Designing a helical binder for a Caulobacter IclR-type protein

The site on this target, an HTH iclR-type domain-containing protein from Caulobacter, posed a problem of shape. Its helices presented mostly nonpolar side chains, large ones interspersed with glycines and alanines, and only scattered polar groups. A binder had to cover this uneven surface without crowding it, while offsetting the cost of any polar group it took out of water.

The target sequence was: MSAEEILLSDNSQVEVAARLGGEFFIRGVEIVARAHGNDLLKGIIFTAIAVANSEAVPVLASERERRPVSVMSIAGSIGIPYETTRRYVNLLVDEGLCTRMGRRGVVITEAALMRPAMLAAGLETYTSFNRLVAALRRAQYAGLSST

The starting design, a 94-residue minibinder, was: GRKEEEEEELEEIAEELVAFVEELFSVEEEVMDAIDEIEDDDDDGDGDDEDSEKKILRILIDLYFYVVKAILKMAKLLLKLFRLIREMEDEEES

This is the structural model for those sequences.
């Protein structure tokens, strides 16, 4: 069965995944923004730093050394102008959410990970993620339950 | 031809969506298993509640970063899909 046939059919698995994914996206945007003082761009930049610091880490990795990331690399990876990214990184450092590692760039701090707002974002994300997975299972997305 | 390229791109997007959903199922299972293991270890009665709580909190934070990456991946897939659908509709109108 071609992907075109799947996408053109009513109640196609791809259409359901796209719709549920879109709802999940909107909810995720709200969670990220709320975690960072209702500043979505700040939350995106913080997350891009955290992800770059933990690159190649499995989903549930225990402890890993953080690799610094440069402002230039962050700006390039998310497609945001360098000067905007630099200003936000300066704000994050001033707030103690990131630390400069000389010319190698920045890393997120342990204090940032353990903030009440970050812990709340983690719980909200867990709830939103479980709801998405449950909804996808009810829609029988990934291979149709034939039981 | 251009129509064949669009059909191939559509198949690729559909395959990525399916793979993404399968990844979500796997991650949810891994998270639940990891939490269950921590709670089982805590039941031995000599547990340090602070250690178990810190381990669970770390799992939730790791899940948060995973989910934000997944949101970005989903947004990219949806944008590719909407762009392709719009191009296909424009070709039919012309």
């Amino acid at each position: 069965m071609s992907a075109e046939e799947i996408l053109l059919s009513d109640n196609s698995q791809v259409e359901v995944a796209a719709r549920l994914g879109g709802e999940f996206f909107i909810r995720g945007v709200e969670i990220v923004a709320r975690a960072h003082g209702n500043d979505l761009l700040k939350g995106i930049i913080f997350t891009a730093i955290a992800v770059a610091n933990s690159e190649a880490v499995p989903v549930l990795a225990s402890e890993r050394e953080r690799r610094p990331v440069s402002v230039m690399s962050i700006a390039g990876s998310i497609g945001i102008p360098y000067e905007t990214t630099r200003r936000y990184v300066n704000l994050l450092v001033d707030e103690g959410l990131c630390t400069r590692m000389g010319r190698r760039g920045v890393v997120i701090t342990e204090a940032a990970l353990m903030r009440p707002a970050m812990l709340a974002a983690g719980l909200e994300t867990y709830t939103s993620f479980n709801r998405l997975v449950a909804a996808l299972r009810r829609a029988q997305y990934a291979g149709l339950s034939s039981t | 031809g251009r129509k064949e390229e669009e059909e191939e791109e559509l198949e690729e997007i559909a395959e990525e969506l399916v793979a993404f959903v399968e990844e979500l199922f796997s991650v949810e299972e891994e998270v639940m298993d990891a939490i269950d293991e921590i709670e089982d270890d805590d039941d031995d009665g000599d547990g340090d509640d602070e250690d178990s709580e810190k381990k669970i909190l770390r799992i939730l934070i790791d899940l948060y970063f995973y989910v934000v990456k997944a949101i970005l991946k989903m947004a990219k897939l949806l944008l590719k899909l909407f762009r392709l659908i719009r191009e296909m509709e424009d070709e039919e109108e012309s």

Nothing was measured in a laboratory; the structures were modelled, and each effect was called from a computed assessment of the interface. The binder faced the target with two helices. Each trial altered the binder and was compared with the current lead, the best design up to that point.

Trial 1, p.Tyr64Asp in the second helix, was predicted to diminish binding. The tyrosine had rested against target Val32, Met118, Ala121 and Thr125, and with aspartate the binder could not be placed reliably. A short, charged side chain was probably a poor replacement for a ring in such nonpolar surroundings.

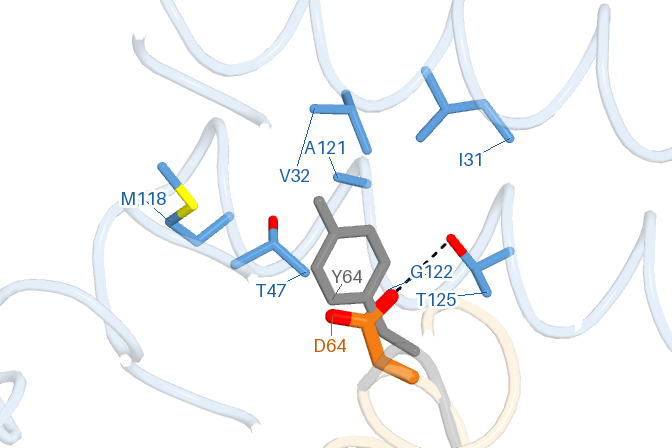
Close-up of p.Tyr64Asp near target Val32, Met118, Ala121 and Thr125, with the old side chain gray, the new one orange and target residues blue. Only one of the repeated predictions is pictured each time, with dashes for its possible hydrogen bonds; a bond that most other predictions lack is treated as absent in the text.

Trial 2 combined p.Phe25Leu, p.Lys54Arg and p.Phe65Leu, and the predicted effect was positive. In the first helix, position 25 kept target Val133 and Leu136 but exchanged Arg137 and Ala142 for Tyr141 and Leu144. In the second, position 65 kept target Ala50, left Phe46, Ile108 and Leu113, and reached Thr47. Neither residue at 54 made a lasting contact. Elsewhere, binder Ile61 gained target Met118, while binder Glu28 lost its salt bridge to target Arg137. The smaller leucines may have let the helices settle more closely, but no single substitution could be credited. All three were carried forward.

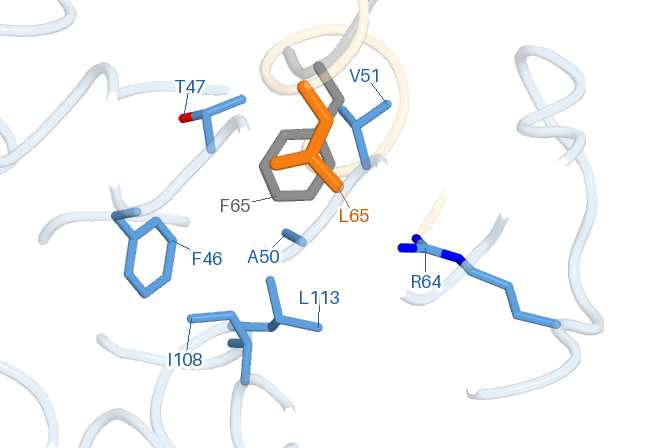
Close-up of p.Phe65Leu with target Phe46, Thr47, Ala50, Ile108 and Leu113.

In trial 3, p.Ile59Ala had a negative predicted effect. The isoleucine, in the second helix, had leaned on target Leu60, which alanine only grazed, and binder Tyr66 also lost target Val59. A lone methyl group was apparently too short to maintain this patch.

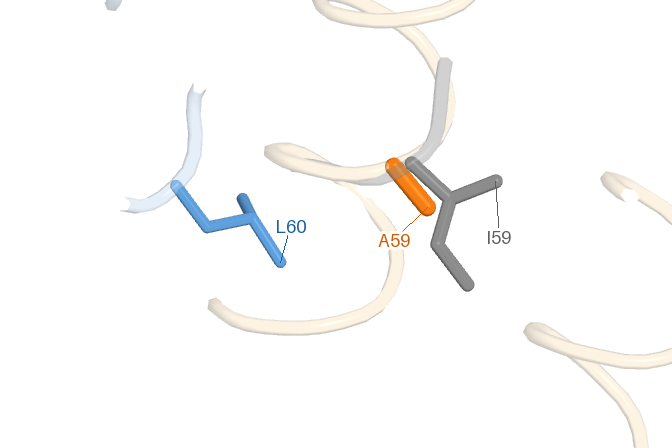
Close-up of p.Ile59Ala with target Leu60.

Trial 4 introduced p.Val67Ile and was predicted to diminish binding. Valine, in the second helix, had met target Phe24, Thr125 and Phe129; isoleucine exchanged Phe129 for Gly28. Binder Leu17 gained target Ala18, but the salt bridge from binder Asp62 to target Arg64 disappeared, as did the contact between binder Tyr66 and target Val59. Extra bulk on a side chain that branches next to the backbone may have nudged the helix aside.

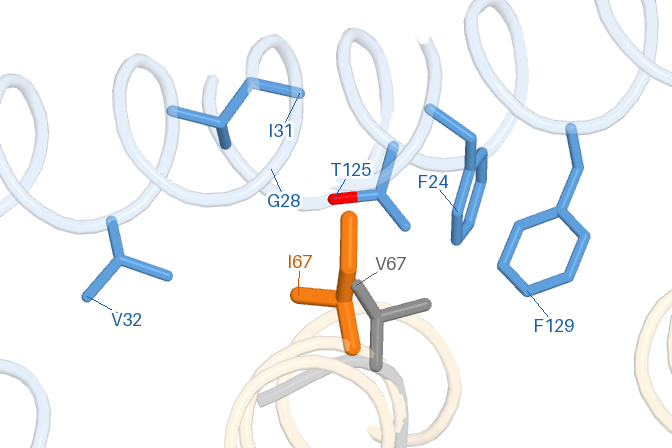
Close-up of p.Val67Ile with target Phe24, Gly28, Thr125 and Phe129.

The substitution in trial 5, p.Leu78Tyr, was predicted to boost binding. Leucine, farther along the second helix, had scarcely reached target Phe25. Tyrosine lay against target Gly22 and hydrogen bonded to the backbone of Ala18 and Gly22. Small residues leave a helix backbone accessible, which probably suited a flat ring tipped with a hydroxyl. Binder Leu17, Arg58 and Tyr66 gained target Ala18, Leu60 and Phe129, respectively. The two contacts of binder Asp62 and Tyr66 lost in trial 4 were lost here too, so they were evidently dispensable. Tyr78 joined the current lead.

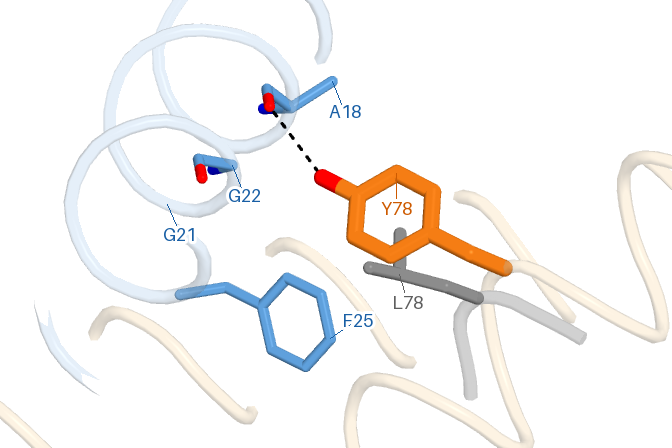
Close-up of p.Leu78Tyr with target Ala18, Gly21, Gly22 and Phe25.

For trial 6, with p.Leu63Ala, p.Tyr64Arg and p.Val68Leu in the second helix, the predicted effect was strongly negative. Position 63 lost target Thr125 and Phe129, keeping Tyr126. Tyr64 had contacted target Ile31, Val32, Met118 and Ala121 and hydrogen bonded to His36, whereas arginine met only Gly122. Position 68 lost target Val32 and Ile44, keeping Thr47. The binder shifted, and restoring the salt bridge from its Glu28 to target Arg137 did not compensate. Disruption of central packing was the likely cause, though the blame could not be divided.

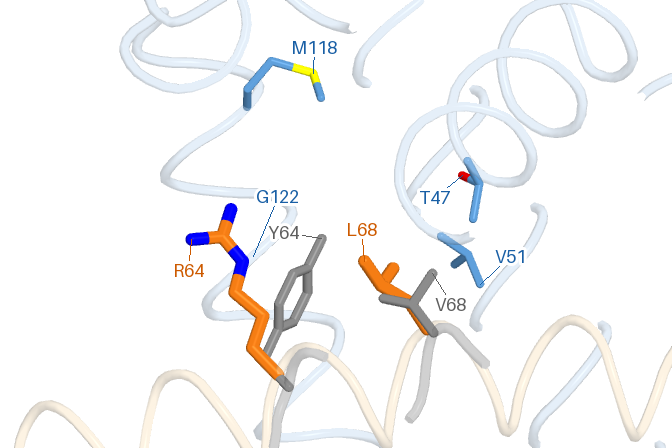
Close-up of p.Tyr64Arg and p.Val68Leu with target Thr47, Val51, Met118 and Gly122, the old binder overlaid on the new pose.

Trial 7, p.Leu17Thr in the first helix, was predicted to diminish binding. Threonine retained leucine's contact with target Ala18 and added Ala17. Binder Tyr78 gained target Phe25, while binder Ile61 lost target Leu119. These changes offered no clear explanation, although threonine is more polar than leucine and less suited to a helix.

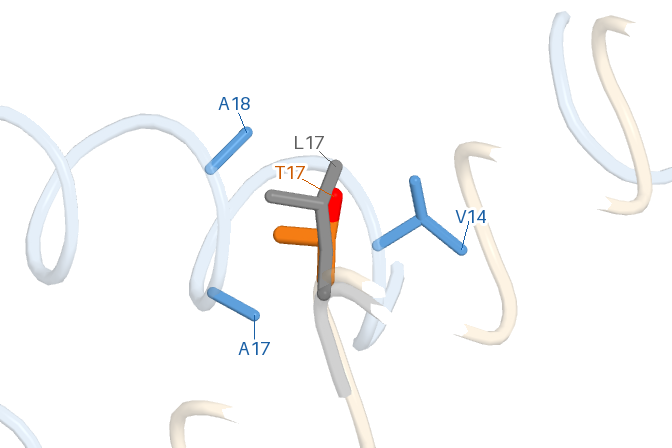
Close-up of p.Leu17Thr with target Val14, Ala17 and Ala18.

With p.Leu25Glu in trial 8, predicted binding diminished sharply. Glutamate still touched target Val133 and Leu136 but lost Tyr141 and Leu144. Placing a carboxylate among nonpolar groups presumably cost more than a new salt bridge between binder Glu29 and target Arg137 could repay.

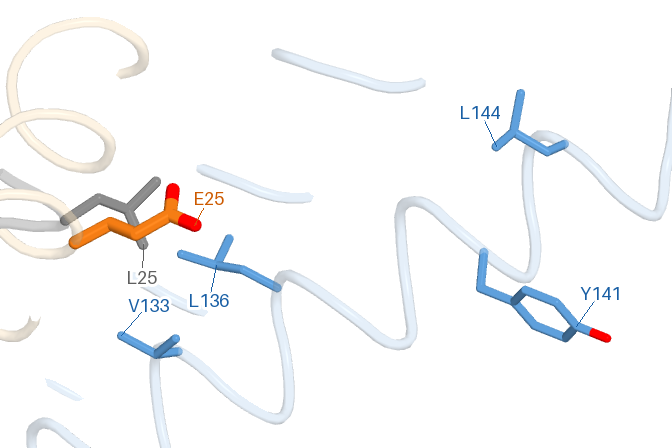
Close-up of p.Leu25Glu with target Val133, Leu136, Tyr141 and Leu144.

Trial 9 placed p.Leu24Phe in the first helix, with a negative predicted effect. Both side chains contacted target Phe24, Phe129 and Leu132, and the only loss was between binder Arg58 and target Leu60. The ring found no new partner and may have crowded a space that leucine already filled.

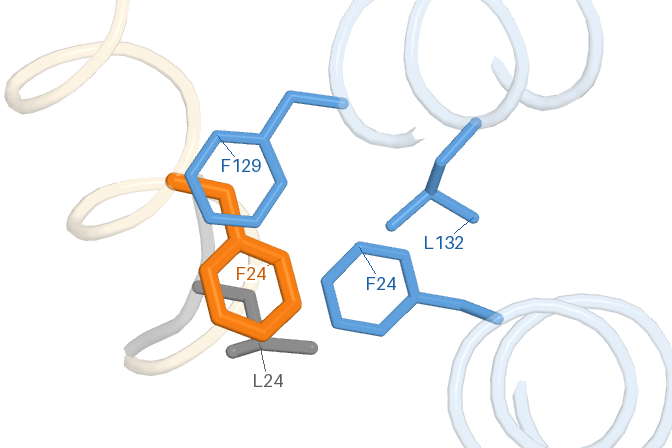
Close-up of p.Leu24Phe with target Phe24, Phe129 and Leu132.

Together, p.Leu63Ala, p.Tyr64Leu and p.Leu65Glu in trial 10 were predicted to diminish binding greatly. No dependable binding arrangement emerged, so new contacts could not be assigned. The changes shortened the side chain facing target Thr125, Tyr126 and Phe129, removed the hydroxyl that bonded to target His36, and put a charge where leucine had met target Thr47 and Ala50. Any of these could have contributed.

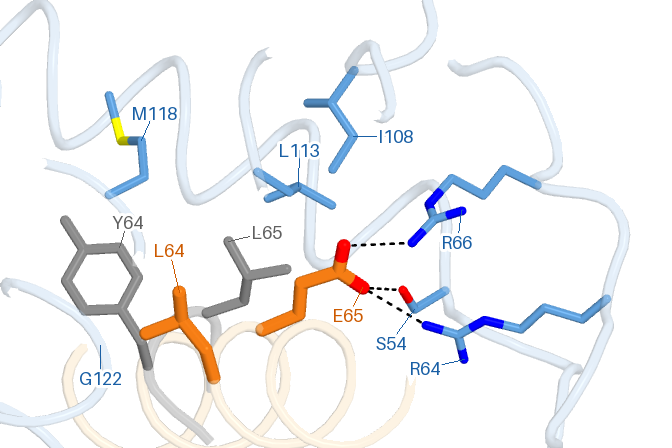
Close-up of p.Tyr64Leu and p.Leu65Glu with target Ser54, Arg64, Leu113, Met118 and Gly122.

Trial 11 brought p.Leu65Val, p.Ala75Glu and p.Leu81Phe into the second helix, and its predicted effect was large and negative. Position 65 kept target Ala50 and traded Thr47 for Val51. Glutamate at 75 still touched target Phe25, and phenylalanine at 81 lost leucine's contact with target Leu7. A carboxylate pressed against an aromatic ring was one plausible liability, but it was not tested alone.

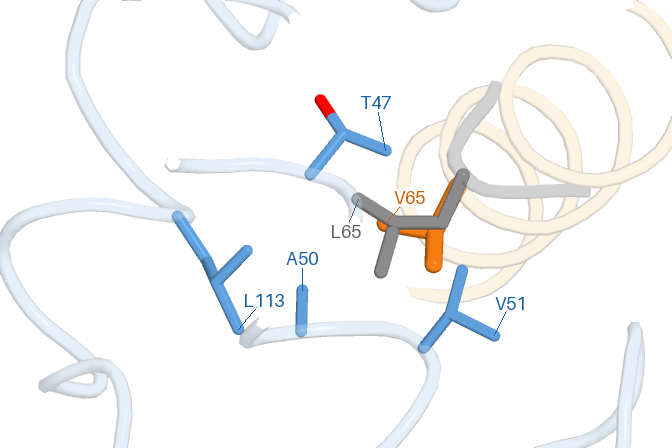
Close-up of p.Leu65Val with target Thr47, Ala50, Val51 and Leu113.

In trial 12, p.Val67Gln was predicted to boost binding greatly. Glutamine had the same target partners as valine, Phe24, Thr125 and Phe129, and binder Met74 gained target Phe24. No new hydrogen bond appeared, so the contacts did not explain the size of the effect. Unlike valine and isoleucine, glutamine is unbranched near the backbone, and it may have favored the helix while bending to fit between the target's rings. It was carried forward.

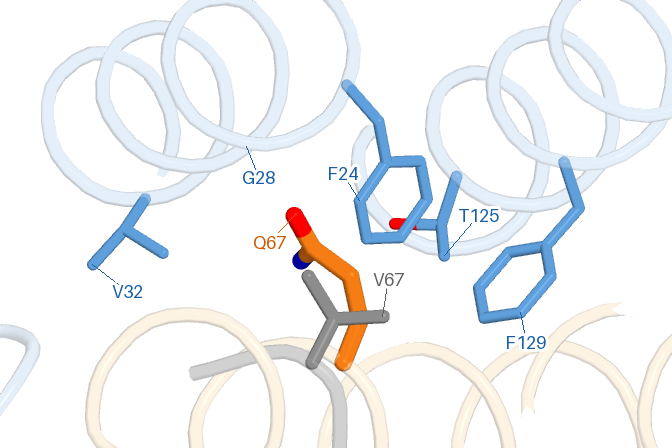
Close-up of p.Val67Gln with target Phe24, Thr125 and Phe129.

Trial 13, p.Ile71Leu in the second helix, left predicted binding about the same. Both isomers lay against target Phe25, Gly28 and Val29, suggesting that this spot accepted either shape of the same nonpolar volume. The current lead kept isoleucine.

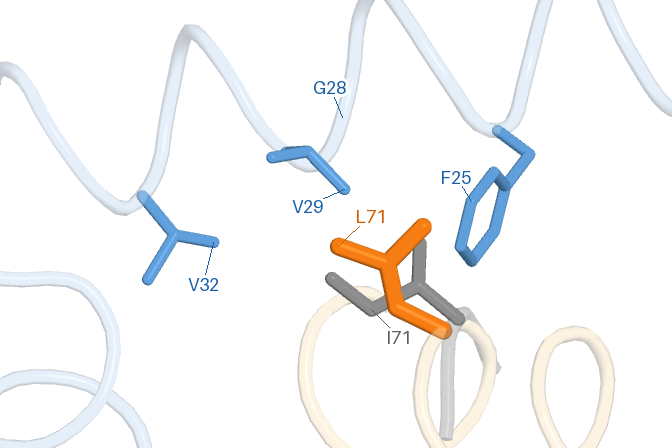
Close-up of p.Ile71Leu with target Phe25, Gly28 and Val29.

For p.Leu65Pro in trial 14, the predicted effect was strongly negative. Leucine had covered target Thr47 and Ala50, while the proline variant had no trustworthy placement on the target. Proline lacks a backbone amide hydrogen and probably distorted the second helix amid its main contacts.

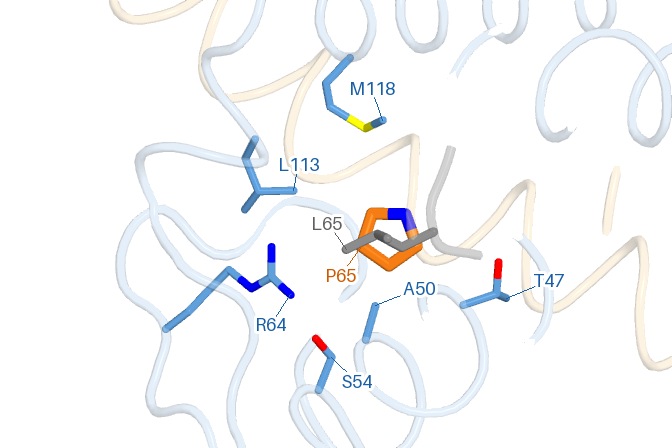
Close-up of p.Leu65Pro with target Thr47, Ala50 and Leu113.

Trial 15 joined p.Gln67Asp, p.Ile71Lys and p.Met74Phe and was predicted to diminish binding. Aspartate kept target Thr125 and Phe129 but lost Phe24. Lysine exchanged target Val29 for Phe24, and phenylalanine exchanged target Phe24 for Gly22. Binder Tyr78, meanwhile, lost both its packing and its hydrogen bond to target Gly22. The new ring may have displaced the tyrosine, and two charges on a nonpolar face may also have been costly; these possibilities could not be separated.

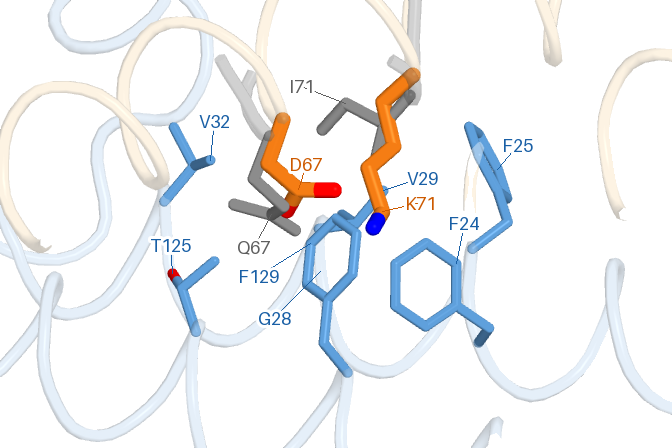
Close-up of p.Gln67Asp and p.Ile71Lys with target Phe24, Phe25, Gly28, Val29, Thr125 and Phe129.

Trial 16, p.Tyr64Gln, had a negative predicted effect. Glutamine kept target Ala121 and hydrogen bonded to Thr125, but gave up Ile31, Val32, Met118 and the bond to His36. Binder Val21 gained target Tyr141, while binder Gln67 and Met74 lost target Phe129 and Phe24, respectively. As with aspartate, a smaller polar side chain seemed unable to replace the ring's broad coverage.

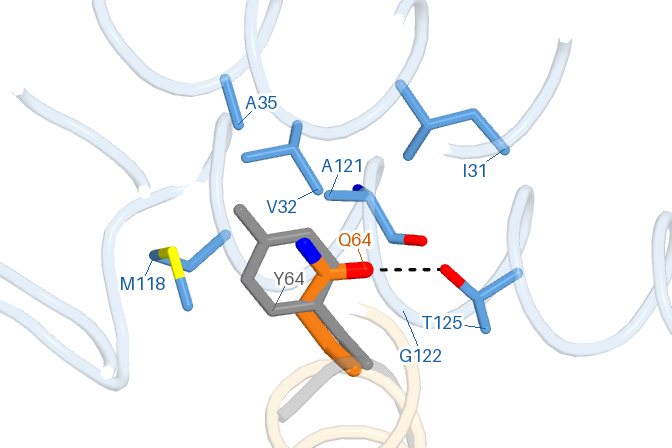
Close-up of p.Tyr64Gln with target Ile31, Val32, Met118, Ala121 and Thr125.

In trial 17, p.Glu22Thr in the first helix made no appreciable difference to predicted binding. Glutamate had rested on target Tyr141, and threonine hydrogen bonded to it. That target residue also gained a hydrogen bond from the backbone of binder Val18 and a contact with binder Val21. Beside a loop at the edge of the site, such bonds may merely have replaced bonds to water. The substitution was not kept.

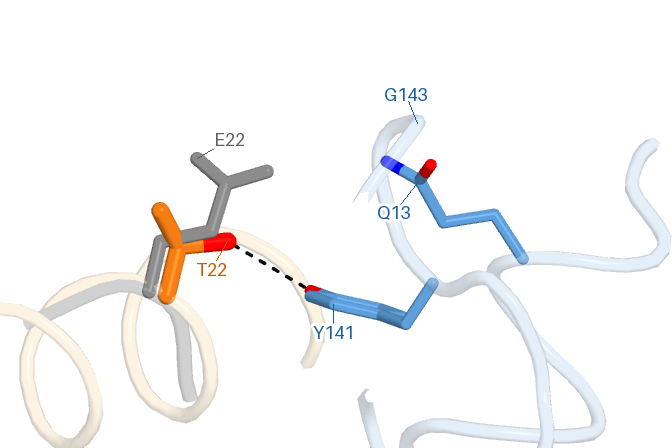
Close-up of p.Glu22Thr with target Gln13, Tyr141 and Gly143.

The best design overall came from trial 12 and carried p.Phe25Leu, p.Lys54Arg, p.Phe65Leu, p.Val67Gln and p.Leu78Tyr. Its interface was modelled with confidence, and it was predicted to bind far better than the starting design.

Its sequence was: GRKEEEEEELEEIAEELVAFVEELLSVEEEVMDAIDEIEDDDDDGDGDDEDSERKILRILIDLYLYQVKAILKMAKLYLKLFRLIREMEDEEES

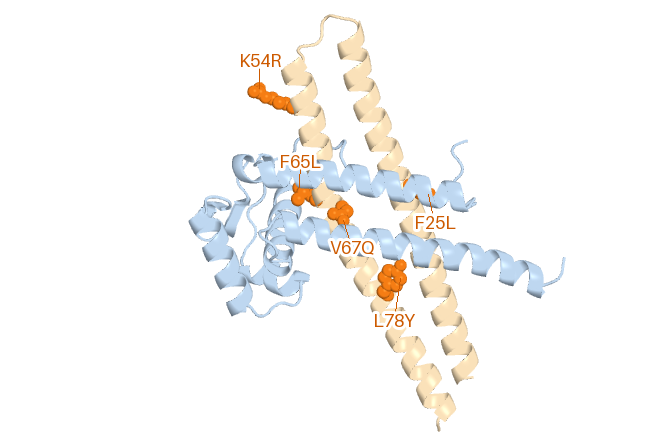
The whole final complex, with the target pale blue, the binder pale orange and side chains that differ from the start shown as orange spheres.

For this target, the predictions favored two intact helices with closely fitted, mostly nonpolar side chains. On the binder's second helix, they favored tyrosine at 64, spanning target Val32 and Met118 and bonding to His36; neutral, flexible glutamine at 67, against target Phe24 and Phe129; and tyrosine at 78, reaching the backbone of target Ala18 and Gly22. Isoleucine was preferred to alanine at binder position 59, and either isoleucine or leucine served at 71. Binder Leu63, Leu65 and Val68 completed the central packing, although the evidence for those particular side chains came mostly from combined substitutions. On the first helix, leucine was favored at 17, at 24 against target Phe129 and Leu132, and at 25 against target Val133 and Leu136.

The predictions disfavored negative charge at binder positions 25 and 64, proline within the second helix, a larger ring at 24 and beta-branched side chains at 67. Extra salt bridges to target Arg137 did not rescue designs that had lost packing, and extra hydrogen bonds to target Tyr141 brought no predicted gain.